# Redesigning a minibinder against a DUF3990 protein

The target is a DUF3990 domain-containing protein from uncultured Fibrobacter sp.

Target sequence: MGERSLILYHGTDSKILTPDLTKCNAYRDFGRAFYLSYNKGLARNWAEKKNRTQAKVNGYGLVLNNVEDGCLKIKRFKADEKWAKFVYENRTKEGYVRPDYDIVIGPIADNTLQDWFNKLDEEGLSFSAIAPKIRYEKFKDNQFAFCSSRAIKLLKWVACQ

Starting binder: MSEAYNRFLSSEEQEFLFFAFARGHRKKAEALFDKFDRLERSGRISPAVVEREFEAFAREVRN

Predicted complex (target, then binder):
Amino acid sequence: MGERSLILYHGTDSKILTPDLTKCNAYRDFGRAFYLSYNKGLARNWAEKKNRTQAKVNGYGLVLNNVEDGCLKIKRFKADEKWAKFVYENRTKEGYVRPDYDIVIGPIADNTLQDWFNKLDEEGLSFSAIAPKIRYEKFKDNQFAFCSSRAIKLLKWVACQ
Amino acid sequence: MSEAYNRFLSSEEQEFLFFAFARGHRKKAEALFDKFDRLERSGRISPAVVEREFEAFAREVRN
């Protein structure tokens, strides 16, 4: 049986044959991770925000042949209060220790989220109230945060554009 | 590598398929991939056919 993969995309300013978690920013929506999407346009949007003239979209096969039943810790979020709280903790709480997930899947937060987090802190807004406000409306596709070396090993570089 | 499910399945459907592999529905998911591969090789793959086959698969997984 041949190799079976679903294609995920990562937008940045360089070719990345082997993702390196130690080079990833800790203060992202789901913490330190390699972020991917099934939506190539979303990945290009990420790349262009980082560097418009050097934007590149790396493609990876998520190798399904190697996914073992029950072996991965996968957390899936909807755009609700639990998601908003998790994003808040990862982006704002110095020293926050994320649960030991291999992959986190969920909505993308908008880049205006800090204003809403400030209002939550100062005005007592609930996470349920700010969740719809901080969701990135341009792309409603989920992002996939590959959080561990075990998860990264499922990815096989395919192409860069 | 088959591109049928990358071109015709939504991100939500691809996510569902990934979870089928990860959560004990591997044999059903492999059967769906085998069917997509046959359709692609025979030139019978289309958005409508992929949607129909995915919906049948998803119904079985939810049961």
């Amino acid at each position: 049986m041949g190799e079976r993969s679903l294609i995920l995309y990562h937008g940045t300013d360089s070719k990345i044959l082997t993702p390196d978690l130690t080079k990833c920013n800790a203060y992202r929506d789901f913490g330190r991770a390699f972020y991917l999407s099934y939506n190539k346009g979303l990945a290009r949007n990420w790349a262009e925000k980082k560097n418009r003239t050097q934007a590149k979209v790396n493609g990876y096969g998520l190798v399904l042949n190697n996914v073992e039943d029950g072996c991965l810790k996968i957390k899936r979020f909807k755009a609700d209060e639990k998601w908003a709280k998790f994003v808040y903790e990862n982006r704002t709480k110095e020293g926050y220790v994320r649960p030991d997930y291999d992959i986190v899947i969920g909505p993308i937060a908008d880049n205006t989220l800090q204003d809403w987090f400030n209002k939550l802190d100062e005005e007592g807004l609930s996470f349920s109230a700010i969740a719809p406000k901080i969701r990135y409306e341009k792309f409603k596709d989920n992002q996939f945060a590959f959080c561990s070396s075990r998860a990264i090993k499922l990815l096989k570089w395919v192409a860069c554009q | 590598m088959s591109e049928a499910y990358n071109r015709f399945l939504s991100s939500e459907e691809q996510e569902f398929l990934f979870f089928a592999f990860a959560r004990g529905h591997r044999k059903k998911a492999e059967a769906l991939f085998d069917k997509f591969d046959r359709l692609e090789r025979s030139g019978r793959i289309s958005p409508a056919v992929v949607e129909r086959e995915f919906e049948a698969f998803a119904r079985e997984v939810r049961n």

All structures and binding effects here are computed predictions, not experimental measurements.

## Trial 1: Q14->R + A22->G + R26->H

Briefly, what does Q14->R + A22->G + R26->H do to binding?

Prediction: Impairs it.

In the starting design, which remains the parent sequence, Q14 rests against target Y38, A22 shares a backbone hydrogen bond with target G70, and R26 bonds to the backbone of target L64, N65 and V67. The variant cannot be placed reliably. Histidine may lack arginine's reach, and glycine may loosen helix 2.

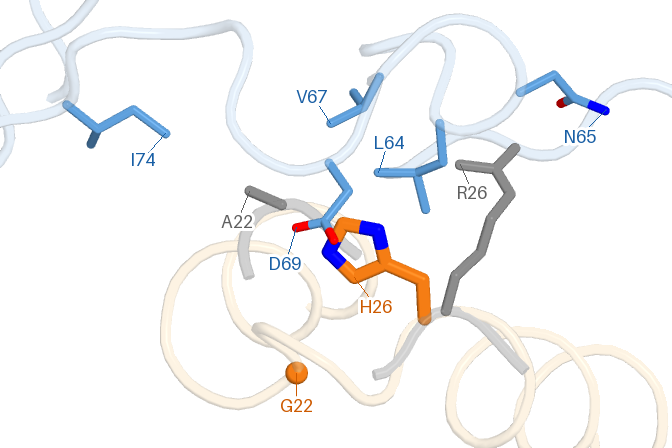
R26->H + A22->G overlaid on the parent's pose, with old side chains gray, new ones orange and target residues, including L64, N65 and V67, blue. Each close-up shows one of several predicted models, with close polar atoms joined by dashes; only those that persist from model to model count as bonds in the text.

## Trial 2: F19->L + E30->N

Does the F19->L + E30->N variant hold the target more tightly?

Prediction: Seemingly yes.

Binder F19 touches target I74, R76 and I105, whereas the smaller leucine keeps only I74. On helix 3, position 30 trades contact with target M1 for hydrogen bonds to target R4. These may outweigh the lost packing, though neither substitution is tested alone. Both enter the parent sequence.

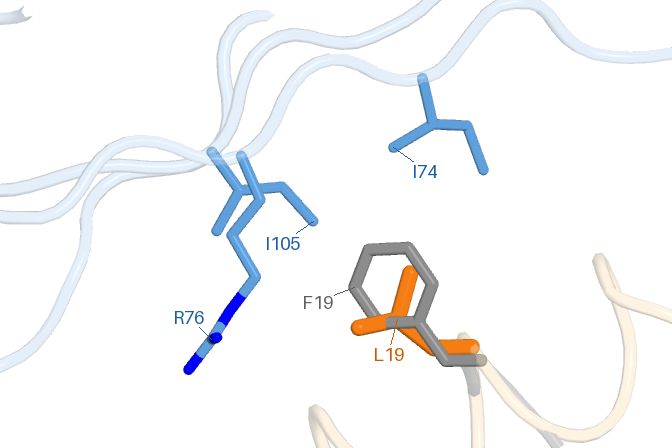
F19->L beside target I74, R76 and I105.

## Trial 3: S11->N + F18->H

Weaker or stronger: the binder with S11->N + F18->H?

Prediction: Much weaker.

Binder S11 hydrogen-bonds to target D141, and F18 nestles among target L62, V67, I74 and I103. No dependable complex emerges for the variant, perhaps because polar histidine suits that hydrophobic patch poorly.

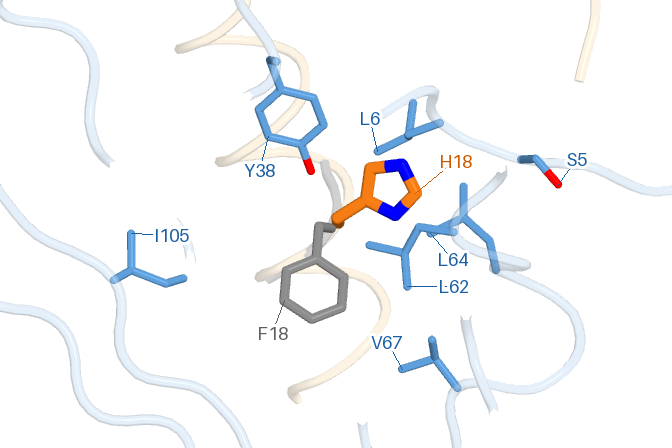
F18->H overlaid on the parent's pose, near target L62, L64 and V67.

## Trial 4: S11->V + E15->A + L19->Y

At your best estimate, does S11->V + E15->A + L19->Y strengthen, weaken or preserve binding?

Prediction: Weakens it greatly, by this estimate.

Binder E15 forms a salt bridge with target R76, hydrogen-bonds to target N142 and touches target F144. The variant's placement is uncertain, but alanine and valine cannot supply the side-chain bonds of E15 and S11, a plausible cause.

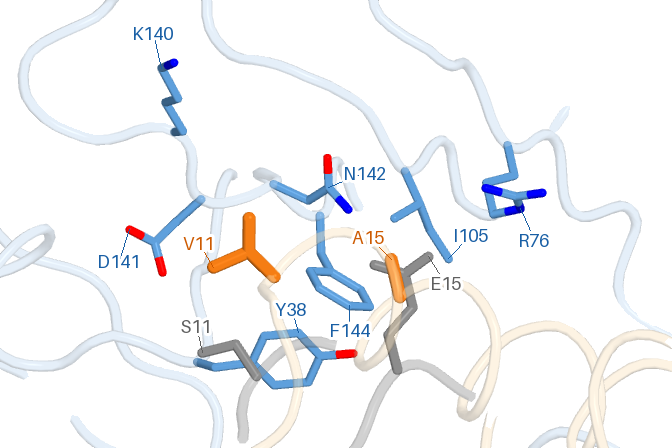
E15->A + S11->V near target R76, D141 and N142.

## Trial 5: E15->Q + A22->R + R23->L

Is E15->Q + A22->R + R23->L predicted to improve on the parent sequence?

Prediction: No, a large step backward.

Glutamine removes the charge facing target R76, leucine cannot reproduce binder R23's hydrogen bond to the target I74 backbone, and arginine adds bulk near target G70. Without a trustworthy structure, each remains a possible cause.

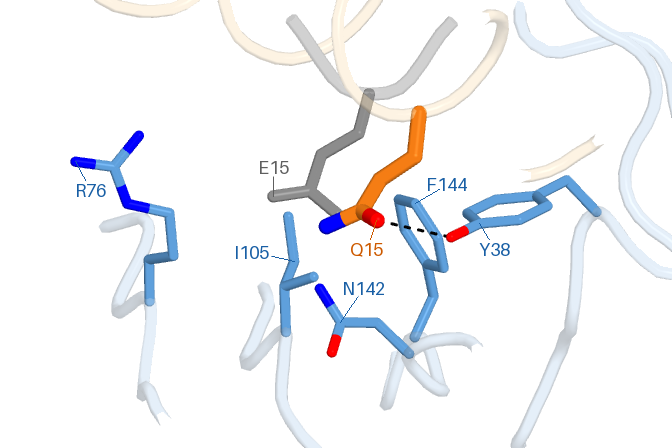
E15->Q beside target R76, N142 and F144.

## Trial 6: N30->R + D37->F

In brief, how does N30->R + D37->F affect binding?

Prediction: Impairs it severely.

Binder N30 and D37 hold target R4 through hydrogen bonds and a salt bridge. The variant finds no convincing fit, possibly because it puts a positive charge beside that arginine while removing a negative one.

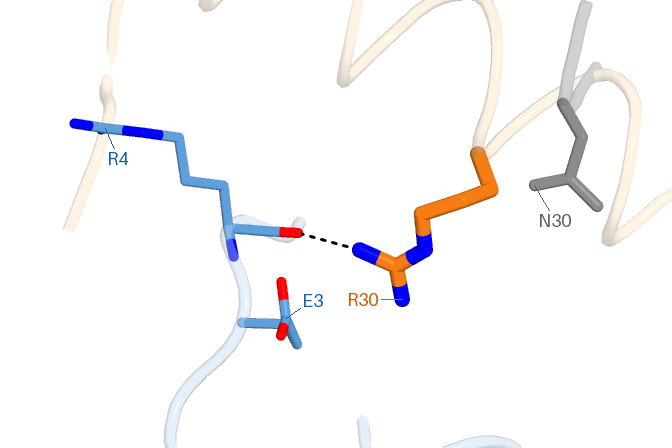
N30->R beside target E3 and R4.

## Trial 7: E15->A + R26->Q + D37->K

Does the E15->A + R26->Q + D37->K variant hold on more tightly?

Prediction: Seemingly not; its grip loosens sharply.

Binder A15 still touches target R76, but without a salt bridge. Q26 loses the hydrogen bonds to the target backbone, and K37 loses the bridge to target R4. The binder shifts, drawing F18 away from target V67 and I74. A new bridge from binder E12 to target R76 apparently cannot compensate.

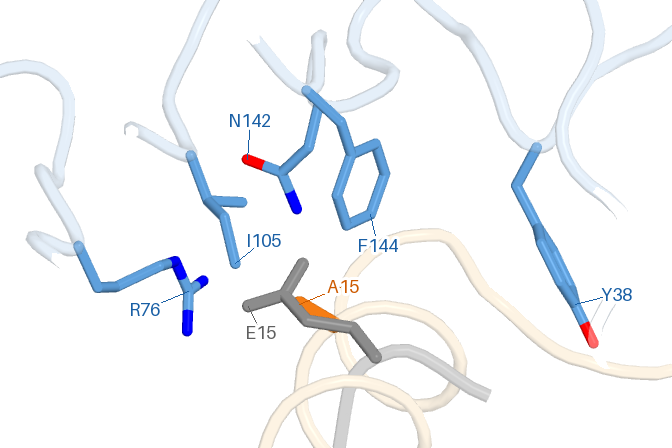
E15->A beside target R76, N142 and F144.

## Trial 8: E15->D + F33->L + D34->E

Weaker or stronger: the binder with E15->D + F33->L + D34->E?

Prediction: Weaker.

The shorter D15 keeps its bonds to target R76 and N142 but loses target F144. Binder L33 exchanges target L64 for L6, and E34 touches target R4 without the former salt bridge. Again the binder shifts and F18 loses packing, suggesting that side-chain length matters even when charge is conserved.

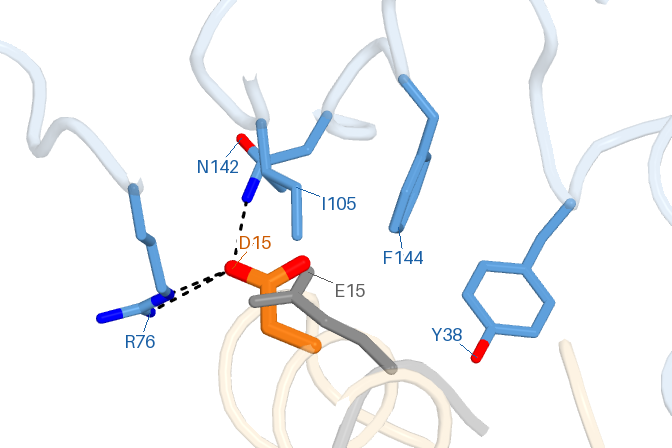
E15->D beside target R76, N142 and F144.

## Trial 9: S11->E + E15->R

Would you estimate that S11->E + E15->R strengthens, weakens or preserves binding?

Prediction: Weakens it greatly, by this estimate.

The variant's contacts are unresolved, but repulsion is a reasonable inference: an acid replaces the partner of target D141, and an arginine replaces the partner of target R76.

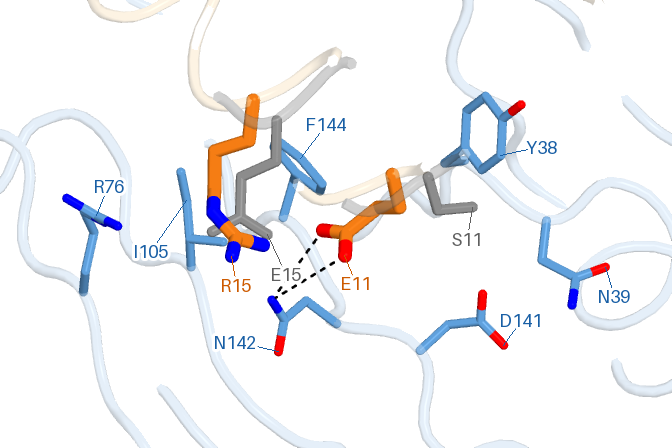
E15->R + S11->E near target R76, D141 and N142.

## Trial 10: E3->D + F18->R

Would you expect E3->D + F18->R to improve on the parent sequence?

Prediction: No, a major step backward.

Binder E3 only grazes target I7, whereas F18 sits in the hydrophobic patch. The cost of burying arginine's charge there is the likelier explanation, although no reliable arrangement confirms it.

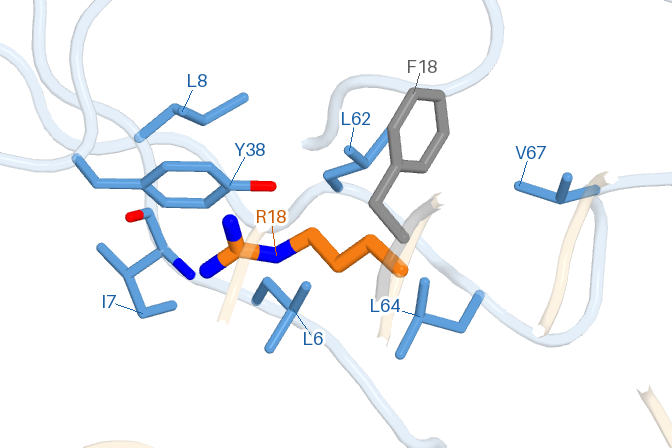
F18->R overlaid on the parent's pose, near target L62, L64 and V67.

## Trial 11: N6->Q + D37->E + N63->Q

Briefly, what does N6->Q + D37->E + N63->Q do to binding?

Prediction: Improves it.

In the parent sequence, N6 on helix 1 merely brushes the target. The longer glutamine lies against target L6 and I7 and hydrogen-bonds to the latter's backbone. Binder E37 keeps the bridge to target R4, and position 63 has no lasting contact. Glutamine's reach at 6 may explain the gain, but is not tested separately. All three substitutions carry forward.

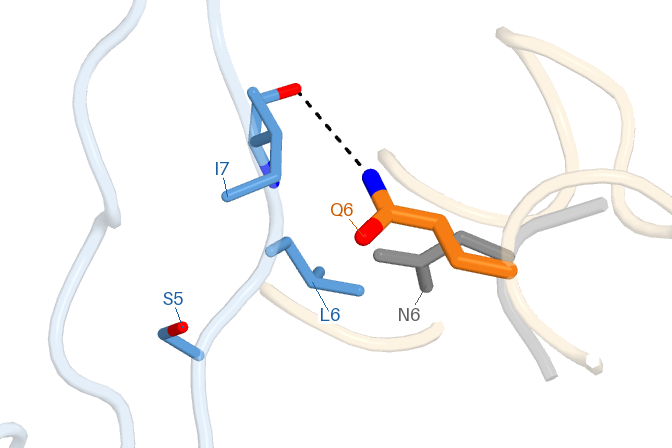
N6->Q beside target S5, L6 and I7.

## Trial 12: Q6->L + E15->Q + L17->F

Does the Q6->L + E15->Q + L17->F variant hold the target more tightly?

Prediction: Seemingly not; its grip loosens.

Leucine at binder position 6 loses the bond to target I7. Q15 retains target N142 and F144 but gives up the bridge to target R76, while position 17 still only skims target L6. The lost polar links probably contribute.

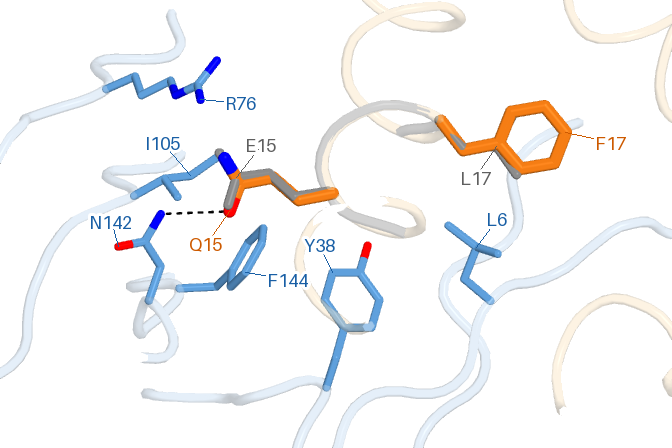
E15->Q + L17->F near target L6, R76 and N142.

## Trial 13: Q6->L + E15->R

Weaker or stronger: the binder with Q6->L + E15->R?

Prediction: Far weaker.

No clear binding mode emerges. Leucine lacks the amide that bonds to target I7, and arginine presumably turns attraction to target R76 into repulsion.

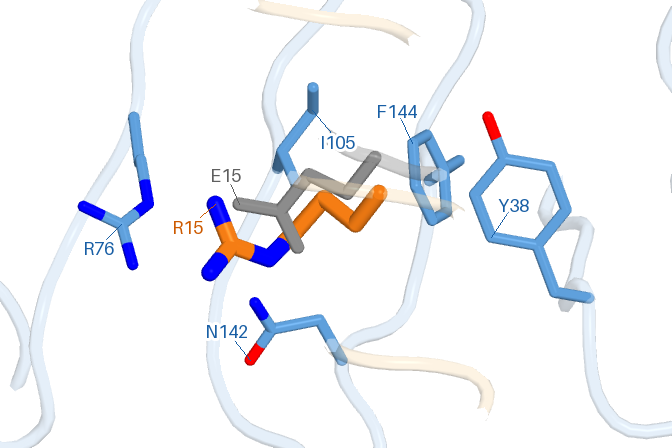
E15->R beside target R76, N142 and F144.

## Trial 14: Q6->H + L19->I + R26->I

By your estimate, does Q6->H + L19->I + R26->I strengthen, weaken or preserve binding?

Prediction: Weakens it substantially, by this estimate.

Isoleucine cannot replace binder R26's hydrogen bonds to target L64 and V67, and the other substitutions may disturb the fit at target I7 and I74. With the variant's position in doubt, the cause stays open.

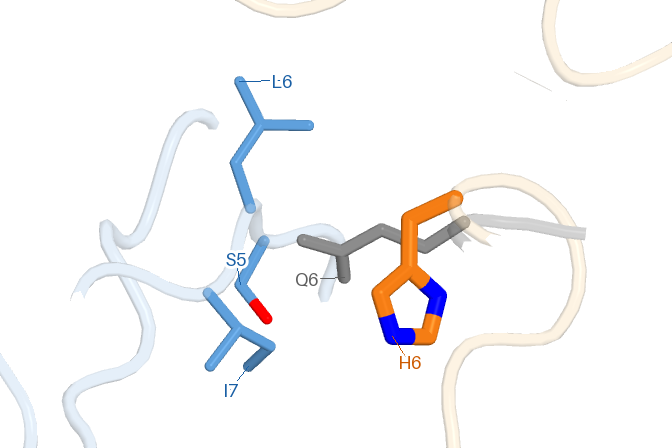
Q6->H beside target S5, L6 and I7.

## Trial 15: Y5->F + Q14->L

Is Y5->F + Q14->L predicted to improve on the parent sequence?

Prediction: Yes, an improvement.

Binder position 14 leans on target Y38 before and after, and position 5 makes no persistent contact, so the contacts do not explain the gain. Leucine may better suit the aromatic ring or stabilize helix 2. Both substitutions carry forward.

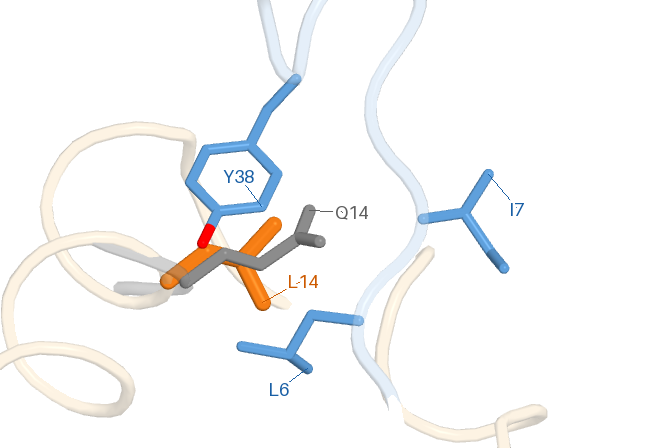
Q14->L beside target L6, I7 and Y38.

## Trial 16: E3->V + Q6->M + L14->S

In short, how does E3->V + Q6->M + L14->S affect binding?

Prediction: Impairs it.

Methionine keeps target L6 but loses target I7 and its hydrogen bond. Serine still meets target Y38, probably with less hydrophobic surface, and binder L17 loses its packing against target L6. Any of these may contribute, while position 3 stays off the interface.

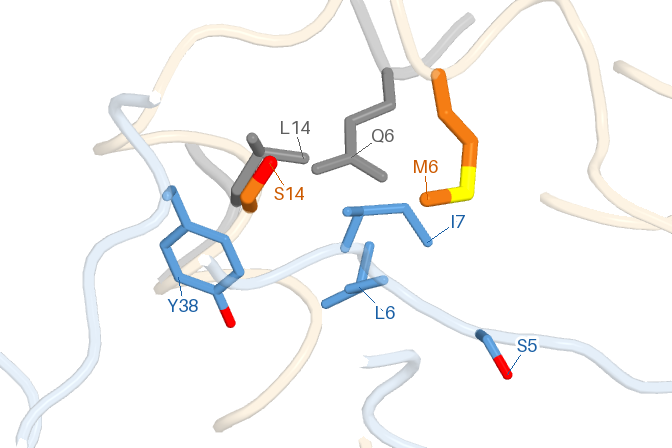
Q6->M + L14->S near target L6, I7 and Y38.

## What this target wants from a binder

The best design, from trial 15, carries Y5->F + N6->Q + Q14->L + F19->L + E30->N + D37->E + N63->Q. It has a confidently modelled interface and is predicted to bind far better than the starting design.

Final sequence: MSEAFQRFLSSEELEFLFLAFARGHRKKANALFDKFERLERSGRISPAVVEREFEAFAREVRQ

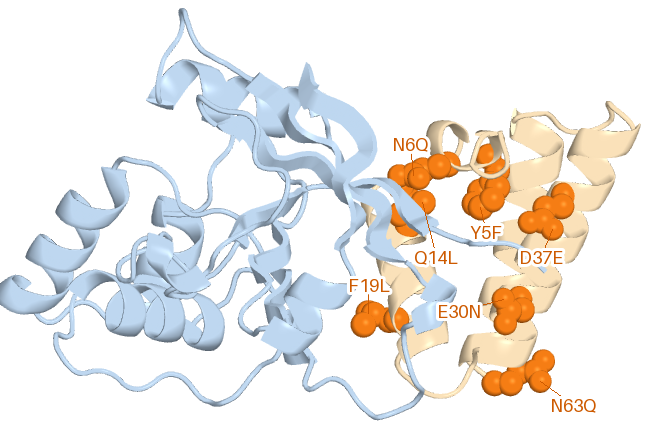
The final complex, with the target pale blue, the binder pale orange and side chains that differ from the start as orange spheres.

On binder helix 2, the predictions favor glutamate at 15, which both pairs with target R76 and reaches target F144, and phenylalanine at 18 for the patch of target L62, V67, I74 and I103. The binder's hydrophobic L14, L17, L19 and F21 extend the packing, while the small S11 and A22 hydrogen-bond to target D141 and G70, respectively.

Around this core, they favor long hydrogen-bond donors that reach the target backbone: binder Q6, R23 and R26. On helix 3, polar N30, aromatic F33 and acidic D34 and E37 surround target R4.

They disfavor replacing binder E15, making position 18 polar or charged, removing those donors, and placing like charges opposite target R4, R76 or D141. Because every trial combines substitutions, each single-position preference remains an inference.